The target is the thioredoxin domain-containing protein EC-YbbN, from Enterobacteriaceae.

Target sequence: MLASQFGLRAIPTVYLFQNGQPVDGFEGPQPEEAVRALLDKFLPREEELKAQQALALMEEENYAEALPLLKDAWQLSNQESQIGLLLAETLIALHRSDEAETVLKTVPLQDQDTRYQGLVAQIELLKKPPTRRKFSNCSSR

Starting nanobody, numbered sequentially along the chain: QVQLQESGGGLVQPGGSLRLSCAASGSTIDRYFVGWYRQPPGKQREWVATITDRGATAYADSVKGRFAISRDNAKNTVYLQMNDLKPEDTAVYYCNAYRLYDSSWGQGTQVTVSS

In silico complex, binder last:
């Protein structure tokens, strides 16, 4: 029951408050489906929740646990670029550069910023075979 | 949020060198990707170089072999060494720091390459 969502001004009346301000509401009794629909307007989307959870895991360098959340969030968001960049970063940290490259190919030109450019560079660095030190004296590392 | 201040710009003759600095404050830069951008007179801002938190680098074709980006996390600073400067390198140079969703820009430093 959503009685905890806010104070009632007239019975039966339901108002939804955010930061102390009324943002929506009902007047009169409502079926559960209408109440649920009202709340869905203000709840975060599933991909946003998964991305926020993944960001916390990435901050702790727990890329293994972040990966499934980012894959789900990326699919749910229809391949939103900022989530794709987080997914690629996570894949690179897990040494899965081929998969990261596939994700980066979906990023449109207008979203190819500092983050994108650095991730491409890190993939190139990870693809370099180990070299005998005697023959390598210039690298992009 | 990290704050950035560029320095090291100036007037230089063709073929000369300059080193730009991007000094960070408010937060350490060590986990940030840092990019250099430039805006030539009357033109759009364009990407120049990027360095990742792990030291991987990338360069625009127009500057490869002439510019080198580096970082010194102990000084909380990223550098752009610019060699063999050409008149087309004349621009306001900006640095940009990016981490997760956090992004910051500096105010820019003028580089003028002229006889």
């Amino acid at each position: 029951m959503l009685a905890s969502q806010f104070g009632l001004r007239a019975i039966p009346t339901v108002y939804l408050f955010q930061n102390g301000q009324p943002v929506d509401g009902f007047e009169g009794p409502q079926p559960e489906e209408a109440v649920r629909a009202l709340l869905d307007k203000f709840l975060p989307r599933e991909e946003e929740l998964k991305a926020q959870q993944a960001l916390a895991l990435m901050e702790e360098e727990n890329y293994a646990e972040a990966l499934p959340l980012l894959k789900d969030a990326w699919q749910l968001s229809n391949q939103e670029s900022q989530i794709g960049l987080l997914l690629a970063e996570t894949l690179i940290a897990l040494h899965r550069s081929d998969e990261a490259e596939t994700v980066l190919k979906t990023v449109p030109l207008q979203d190819q910023d500092t983050r994108y450019q650095g991730l491409v560079a890190q993939i190139e660095l990870l693809k370099k075979p180990p070299t005998r030190r005697k023959f390598s004296n210039c690298s992009s590392r | 949020q990290v704050q950035l201040q560029e320095s090291g710009g100036g007037l230089v003759q063709p073929g000369g060198s300059l080193r730009l600095s991007c000094a960070a404050s408010g937060s350490t830069i060590d986990r940030y990707f840092v990019g250099w951008y430039r805006q030539p007179p009357g033109k759009q801002r364009e990407w120049v170089a990027t360095i990742t938190d792990r030291g991987a680098t990338a360069y625009a074709d127009s500057v490869k072999g002439r510019f080198a980006i580096s970082r010194d996390n102990a000084k909380n600073t990223v550098y752009l060494q610019m060699n063999d400067l050409k008149p087309e390198d004349t621009a306001v140079y900006y640095c940009n720091a990016y981490r997760l969703y956090d992004s910051s820009w500096g105010q820019g430093t003028q580089v003028t390459v002229s006889s």

Every structure and outcome here comes from a computer model of the interface, not from measurement.

## Trial 1: Y101F

The binder's Y101, in CDR3, rests against target L55, Q82 and L86. What happens when Y101F removes its hydroxyl?

Prediction: The swap is harmless but brings no gain, so the starting sequence remains the working design. F101 touches the same residues, suggesting that the ring does most of the work.

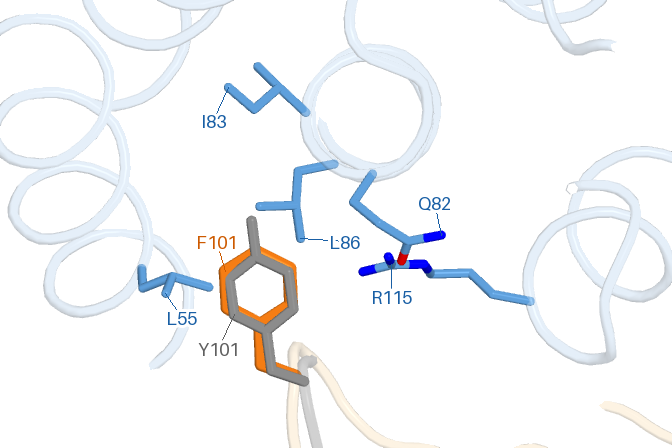
Y101F, with the old side chain gray, the new one orange, and target L55, Q82 and L86 blue. Only one of the repeated predictions is pictured each time, with dashes for its possible hydrogen bonds; a bond that most other predictions lack is treated as absent in the text.

## Trial 2: F33D and R99K

In the binder, F33 of CDR1 lies against target R115, G118 and L119, while R99 of CDR3 forms a salt bridge with target E59. How do F33D and R99K fare together?

Prediction: The pair underperforms badly in silico, and the binder cannot be placed reliably. Aspartate probably suits the aromatic ring's site poorly, and lysine may not reproduce arginine's pairing, but their effects cannot be separated.

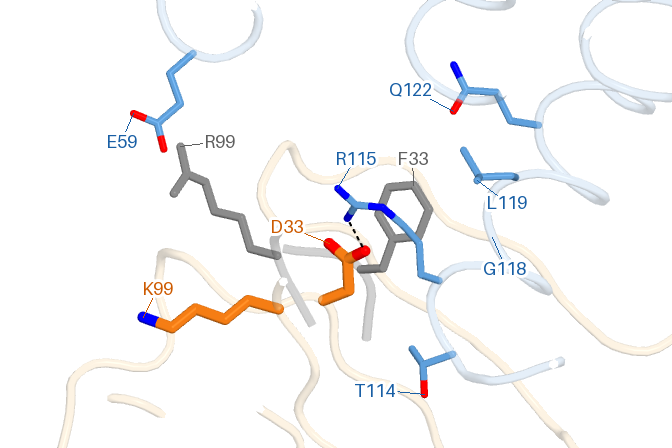
F33D and R99K, with target E59, R115, G118 and L119.

## Trial 3: R31L

The binder's R31, in CDR1, hydrogen-bonds to the backbone of target E59. What does a hydrophobic replacement, R31L, do?

Prediction: A large loss, with no dependable pose. Leucine's side chain cannot donate a hydrogen bond, so the swap likely removes a polar anchor.

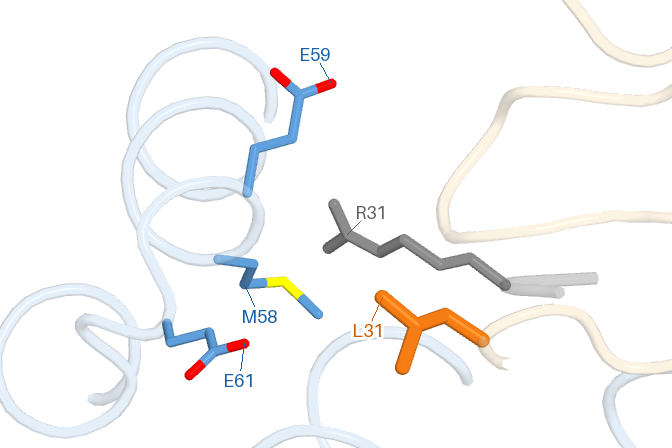
R31L, with target M58, E59 and E61.

## Trial 4: R99N

R99N puts a shorter, neutral amide in place of the CDR3 arginine that pairs with target E59. How does the design respond?

Prediction: The swap is very harmful, and the binder's placement becomes uncertain. Polarity alone seems insufficient here, as asparagine has neither arginine's charge nor its reach.

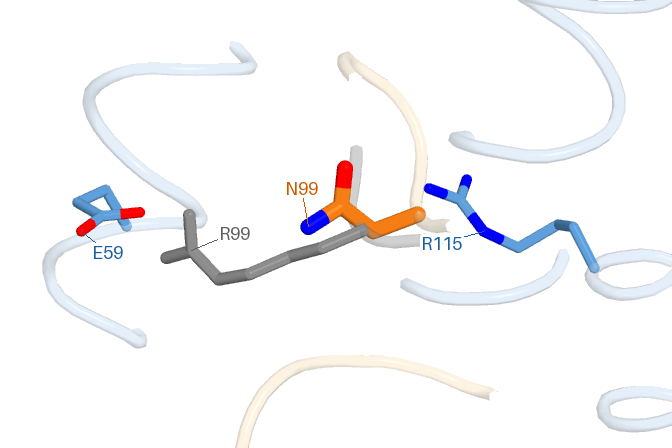
R99N laid onto the earlier design's pose, with target E59 and R115.

## Trial 5: T57P

The binder's T57, in CDR2, only grazes target A121. What follows from T57P?

Prediction: The variant underperforms in silico and has no reliable pose. So faint a contact hardly explains the loss. Proline restricts the backbone and removes its amide hydrogen, which may disturb the shape of CDR2.

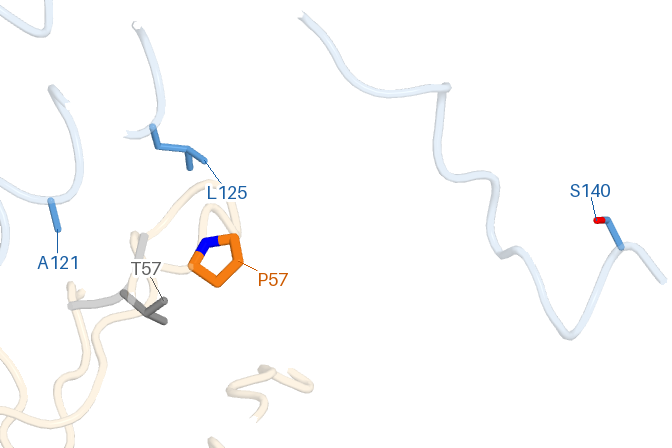
T57P, with target A121, L125 and S140.

## Trial 6: L100G and Y101F

In CDR3, L100 nestles against target L55 and M58, and its backbone hydrogen-bonds to target R115. Its neighbour Y101 meets target L55, Q82 and L86. What comes of combining L100G with Y101F?

Prediction: The loss is large, and the new contacts are uncertain. Since Y101F alone is harmless, suspicion falls on the glycine, which removes a hydrophobic side chain and may loosen the loop.

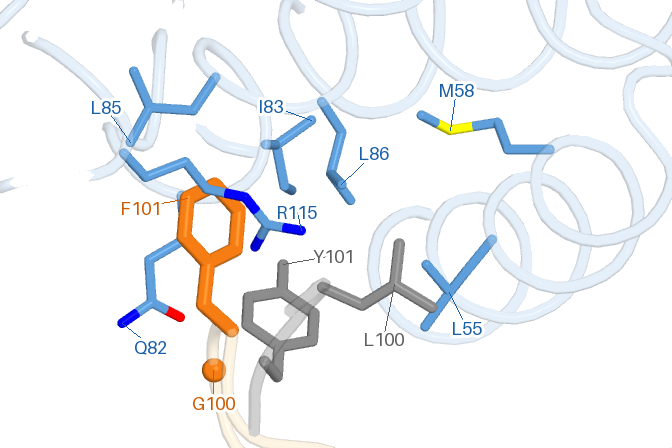
L100G and Y101F, with target L55, M58, L86 and R115.

## Trial 7: Y98Q and L100G

The binder's Y98, also in CDR3, leans on target T114 and R115. Suppose Y98Q accompanies L100G, which removes the side chain beside target L55 and M58. Which way does the design move?

Prediction: The pair is harmful, leaving no trustworthy pose. Both variants lacking L100 lose ground, consistent with a need for that leucine, although this trial cannot show what glutamine contributes.

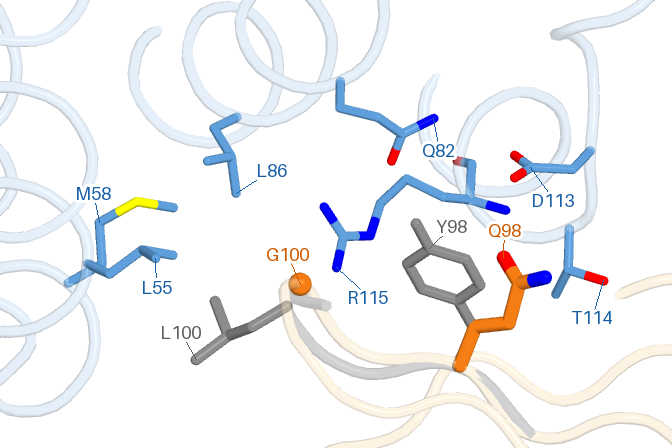
Y98Q and L100G laid onto the earlier design's pose, with target L55, M58, T114 and R115.

## Trial 8: T50Q and T52H

In CDR2, T50 touches target Q117, while T52 sits against target G118 and Q122 and hydrogen-bonds to the latter. What do the larger polar side chains of T50Q and T52H bring?

Prediction: A large loss, without a settled pose. Compact threonines may fit against this target helix where bigger residues cannot, though either swap could be responsible.

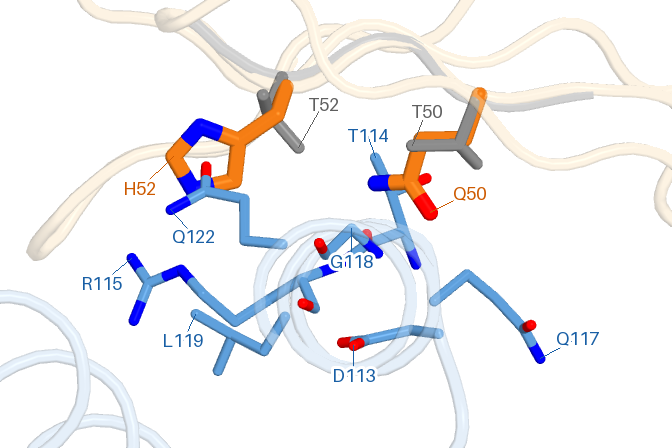
T50Q and T52H laid onto the earlier design's pose, with target Q117, G118 and Q122.

## Trial 9: G35R

The binder's G35, in CDR1, makes only a glancing contact with target T114. What if G35R adds a long, charged side chain?

Prediction: The variant performs about equally in silico, and the working design stays. However, the binder adopts a different pose, in which R35 has no consistent target contact. A level outcome therefore does not show that arginine fits the original interface.

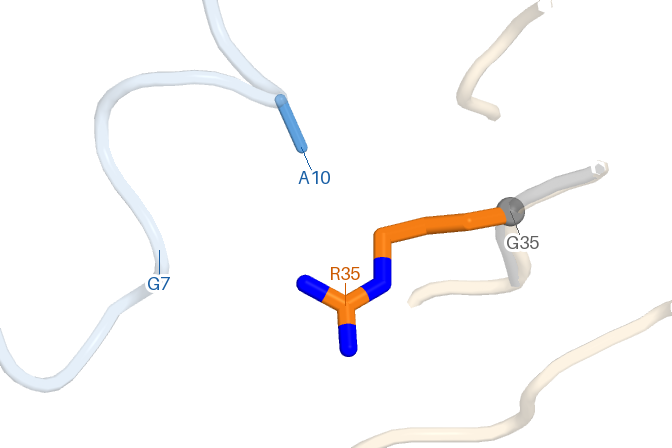
G35R, with the old binder laid onto the new pose and target G7 and A10 drawn.

## Trial 10: A56V and Y101F

A56 in CDR2 tucks against target A121, Q122 and L125, and Y101 in CDR3 against target L55, Q82 and L86. How does the design do with A56V and Y101F?

Prediction: It underperforms in silico, and its pose is uncertain. Y101F alone is harmless, so valine's extra bulk, or the combination, may be awkward in this version of the binder.

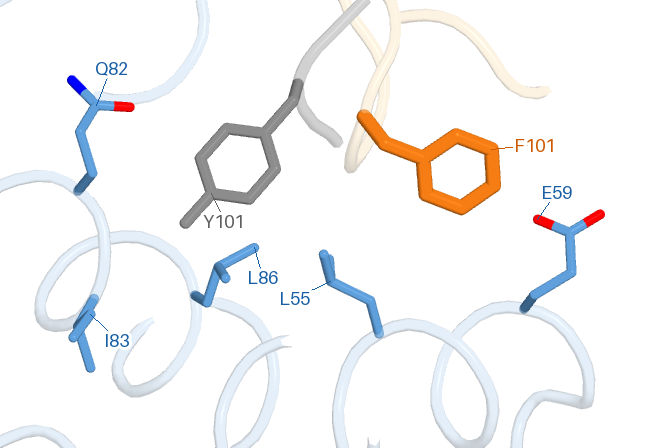
The Y101F swap, with target L55, Q82 and L86.

## Trial 11: Y101E

Y101E replaces the CDR3 ring beside target L55, Q82 and L86 with an acidic side chain. What is the effect?

Prediction: The swap is harmful, and no clear pose emerges. With phenylalanine tolerated and glutamate not, the target's leucines appear to prefer a nonpolar ring to a charge that favors water.

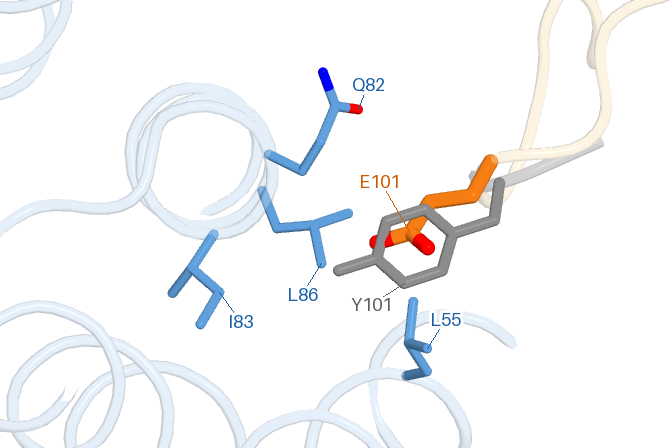
Y101E laid onto the earlier design's pose, with target L55, Q82 and L86.

## Trial 12: D53Y

The binder's D53, in CDR2, just brushes target Q122. What happens when D53Y installs an aromatic ring?

Prediction: The variant underperforms by a wide margin and cannot be positioned with confidence. Its predecessor's slight contact does not account for this. Aspartate may support the loop's shape, or tyrosine may simply be too large.

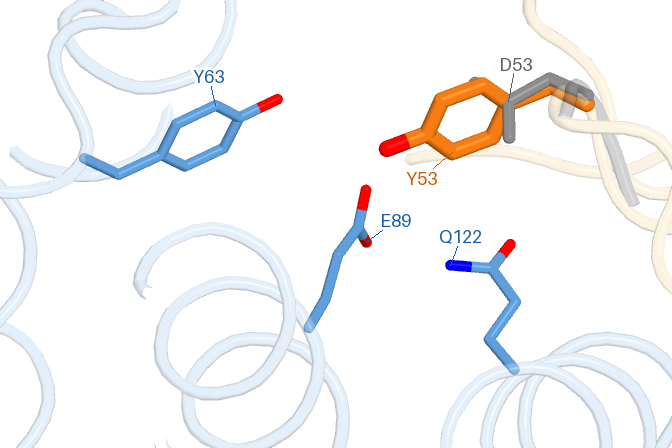
D53Y laid onto the earlier design's pose, with target Y63, E89 and Q122.

## Trial 13: R54V

Next along CDR2, R54 lightly touches target A93 and Q122. How does the small, branched side chain of R54V compare?

Prediction: A gain, and R54V is carried into the working design. V54 settles against target Q122. A compact side chain may fit this spot more readily than a long, flexible arginine with no salt bridge to the target.

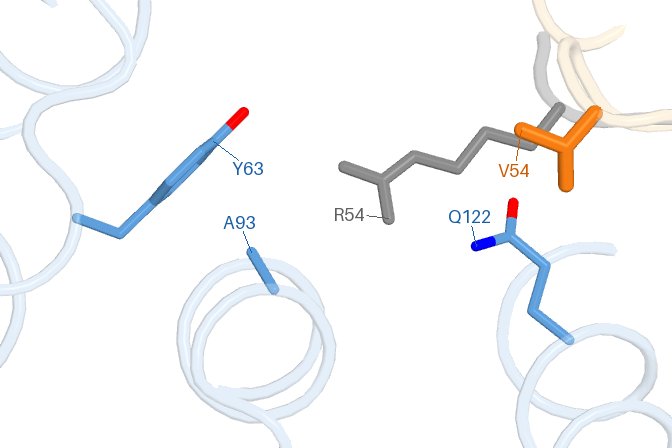
R54V, with target Y63, A93 and Q122.

## Trial 14: Y98Q and Y101F

In the working design's CDR3, Y98 rests on target T114 and R115 and now hydrogen-bonds to target Q82. The binder's Y101 still meets target L55, Q82 and L86. What do Y98Q and Y101F do together?

Prediction: The pair greatly outperforms the working design in silico, and both swaps are kept. Q98 stays against target T114 and hydrogen-bonds to target D113 and the backbone of R115. The binder's F101 lies on target L55 and L86.

Glutamine's amide can both donate and accept hydrogen bonds, which plausibly suits this polar site. The earlier neutral result for Y101F also points toward Q98, but Y98Q is not tested alone, so the gain belongs to the pair.

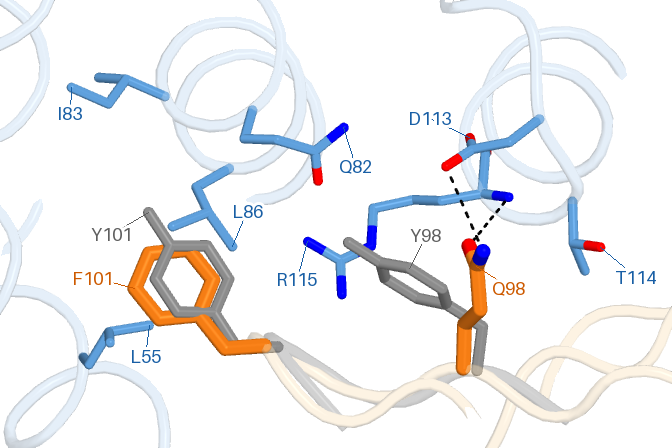
Y98Q and Y101F, with target L55, L86, D113, T114 and R115.

## Trial 15: F33H and Q98N

F33H puts a smaller, polar ring where CDR1 meets target R115, G118 and L119. Q98N shortens the CDR3 amide that engages target D113, T114 and R115. Where does that leave the design?

Prediction: The swaps are very harmful, with no convincing pose. Histidine may give poorer nonpolar contact, and asparagine may fall short of glutamine's partners, but neither effect is isolated.

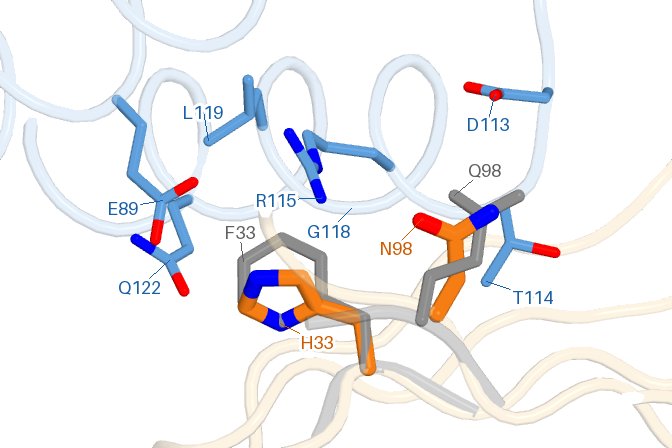
F33H and Q98N laid onto the earlier design's pose, with target D113, R115, G118 and L119.

## Trial 16: F33Q and G35L

Within CDR1, F33 covers target R115, G118 and L119, while G35 scarcely reaches target T114. What results from F33Q with G35L?

Prediction: A large loss, and the binder's position is unresolved. Every variant that replaces F33 fares badly, which suggests the ring matters, yet each carries a second swap. Here leucine could also crowd the interface.

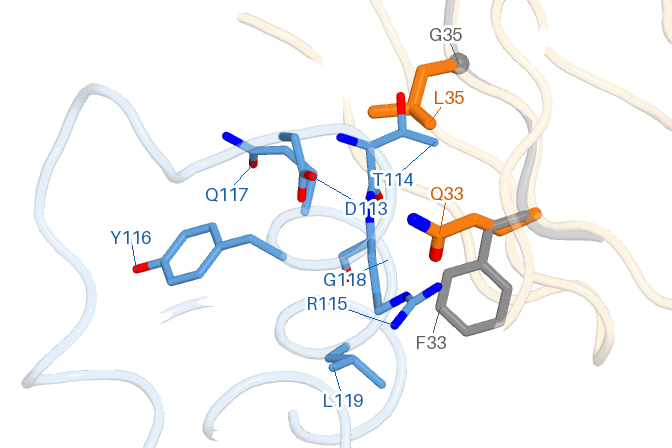
F33Q and G35L laid onto the earlier design's pose, with target T114, R115, G118 and L119.

## Trial 17: R31K and Q98R

R31 in CDR1 now forms a salt bridge with target E61. Q98 in CDR3 touches target T114 and hydrogen-bonds to target D113 and the R115 backbone. How do R31K and Q98R perform?

Prediction: They underperform severely in silico. K31 keeps the bridge to target E61. R98 still touches target T114, forms a salt bridge with target D113 and hydrogen-bonds to target Q82, but it brings its positive charge close to target R115. The binder's T50 also loses contact with target T114. Repulsion and disturbed packing may outweigh the new bridge, although a cost from lysine cannot be excluded.

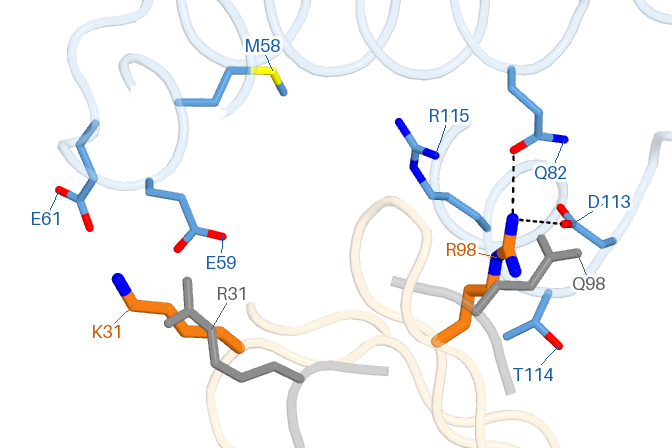
R31K and Q98R, with target E61, Q82, D113, T114 and R115.

## Trial 18: A56V

A56 in CDR2 sits against target A121, Q122 and L125. What does A56V do as the only swap in the working design?

Prediction: It is harmless but no help, and is not kept. V56 touches target A121 and Q122 but no longer L125. The binder's T50 loses target Q117, and its V54 loses target Q122. The extra bulk seems to shift the contacts without benefit. The same swap is part of a loss in trial 10, so its effect may depend on the surrounding sequence.

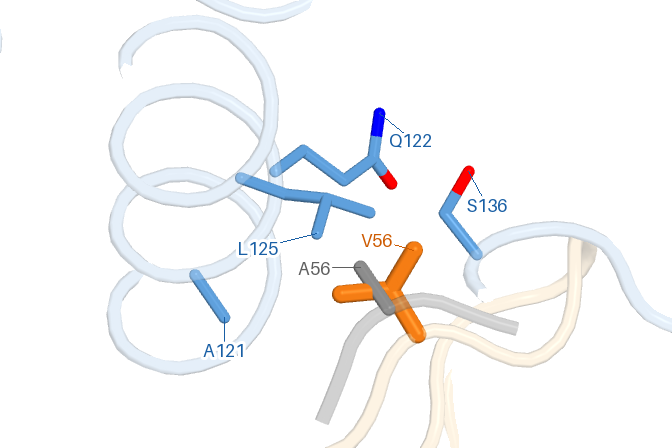
A56V, with target A121, Q122 and L125.

## What the target wants

The best design carries R54V, Y98Q and Y101F. It far outperforms the start in silico, and its interface is predicted with confidence.

Final sequence: QVQLQESGGGLVQPGGSLRLSCAASGSTIDRYFVGWYRQPPGKQREWVATITDVGATAYADSVKGRFAISRDNAKNTVYLQMNDLKPEDTAVYYCNAQRLFDSSWGQGTQVTVSS

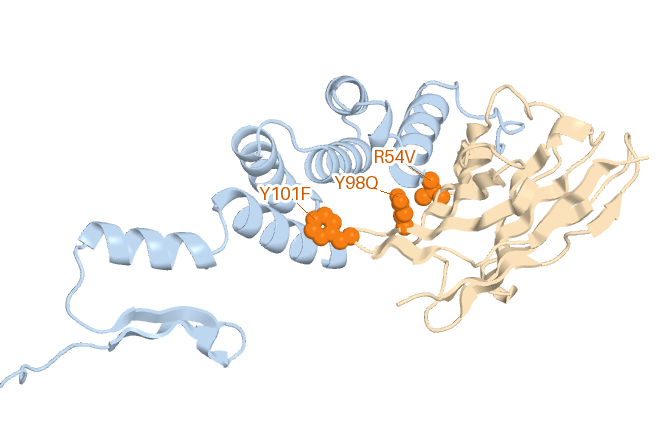
The final complex, with the target pale blue, the binder pale orange, and the side chains changed by R54V, Y98Q and Y101F as orange spheres.

Along the target helix from T114 to L125, the predictions favor a binder with an aromatic F33 and compact CDR2 side chains at T50, T52, V54 and A56. The binder's Y37 and N96 hydrogen-bond to target T114, and its W47 rests on target Q117, though no trial tests them. Where the helix begins, the favored design offers a neutral amide, Q98, to target D113 and the R115 backbone.

The target's hydrophobic patch of L55, M58 and L86 is best matched by the binder's L100 and an aromatic ring at 101. The acidic target residues E59 and E61 call for long, positive partners, supplied by the binder's R99 and R31.

The predictions disfavor neutral replacements for those arginines and, elsewhere in the binder, an acid at 101, tyrosine at 53 or proline at 57. Less directly, paired swaps argue against polar replacements for F33, glycine at 100, larger residues at 50 and 52, and a positive charge beside target R115, even one that gains a salt bridge.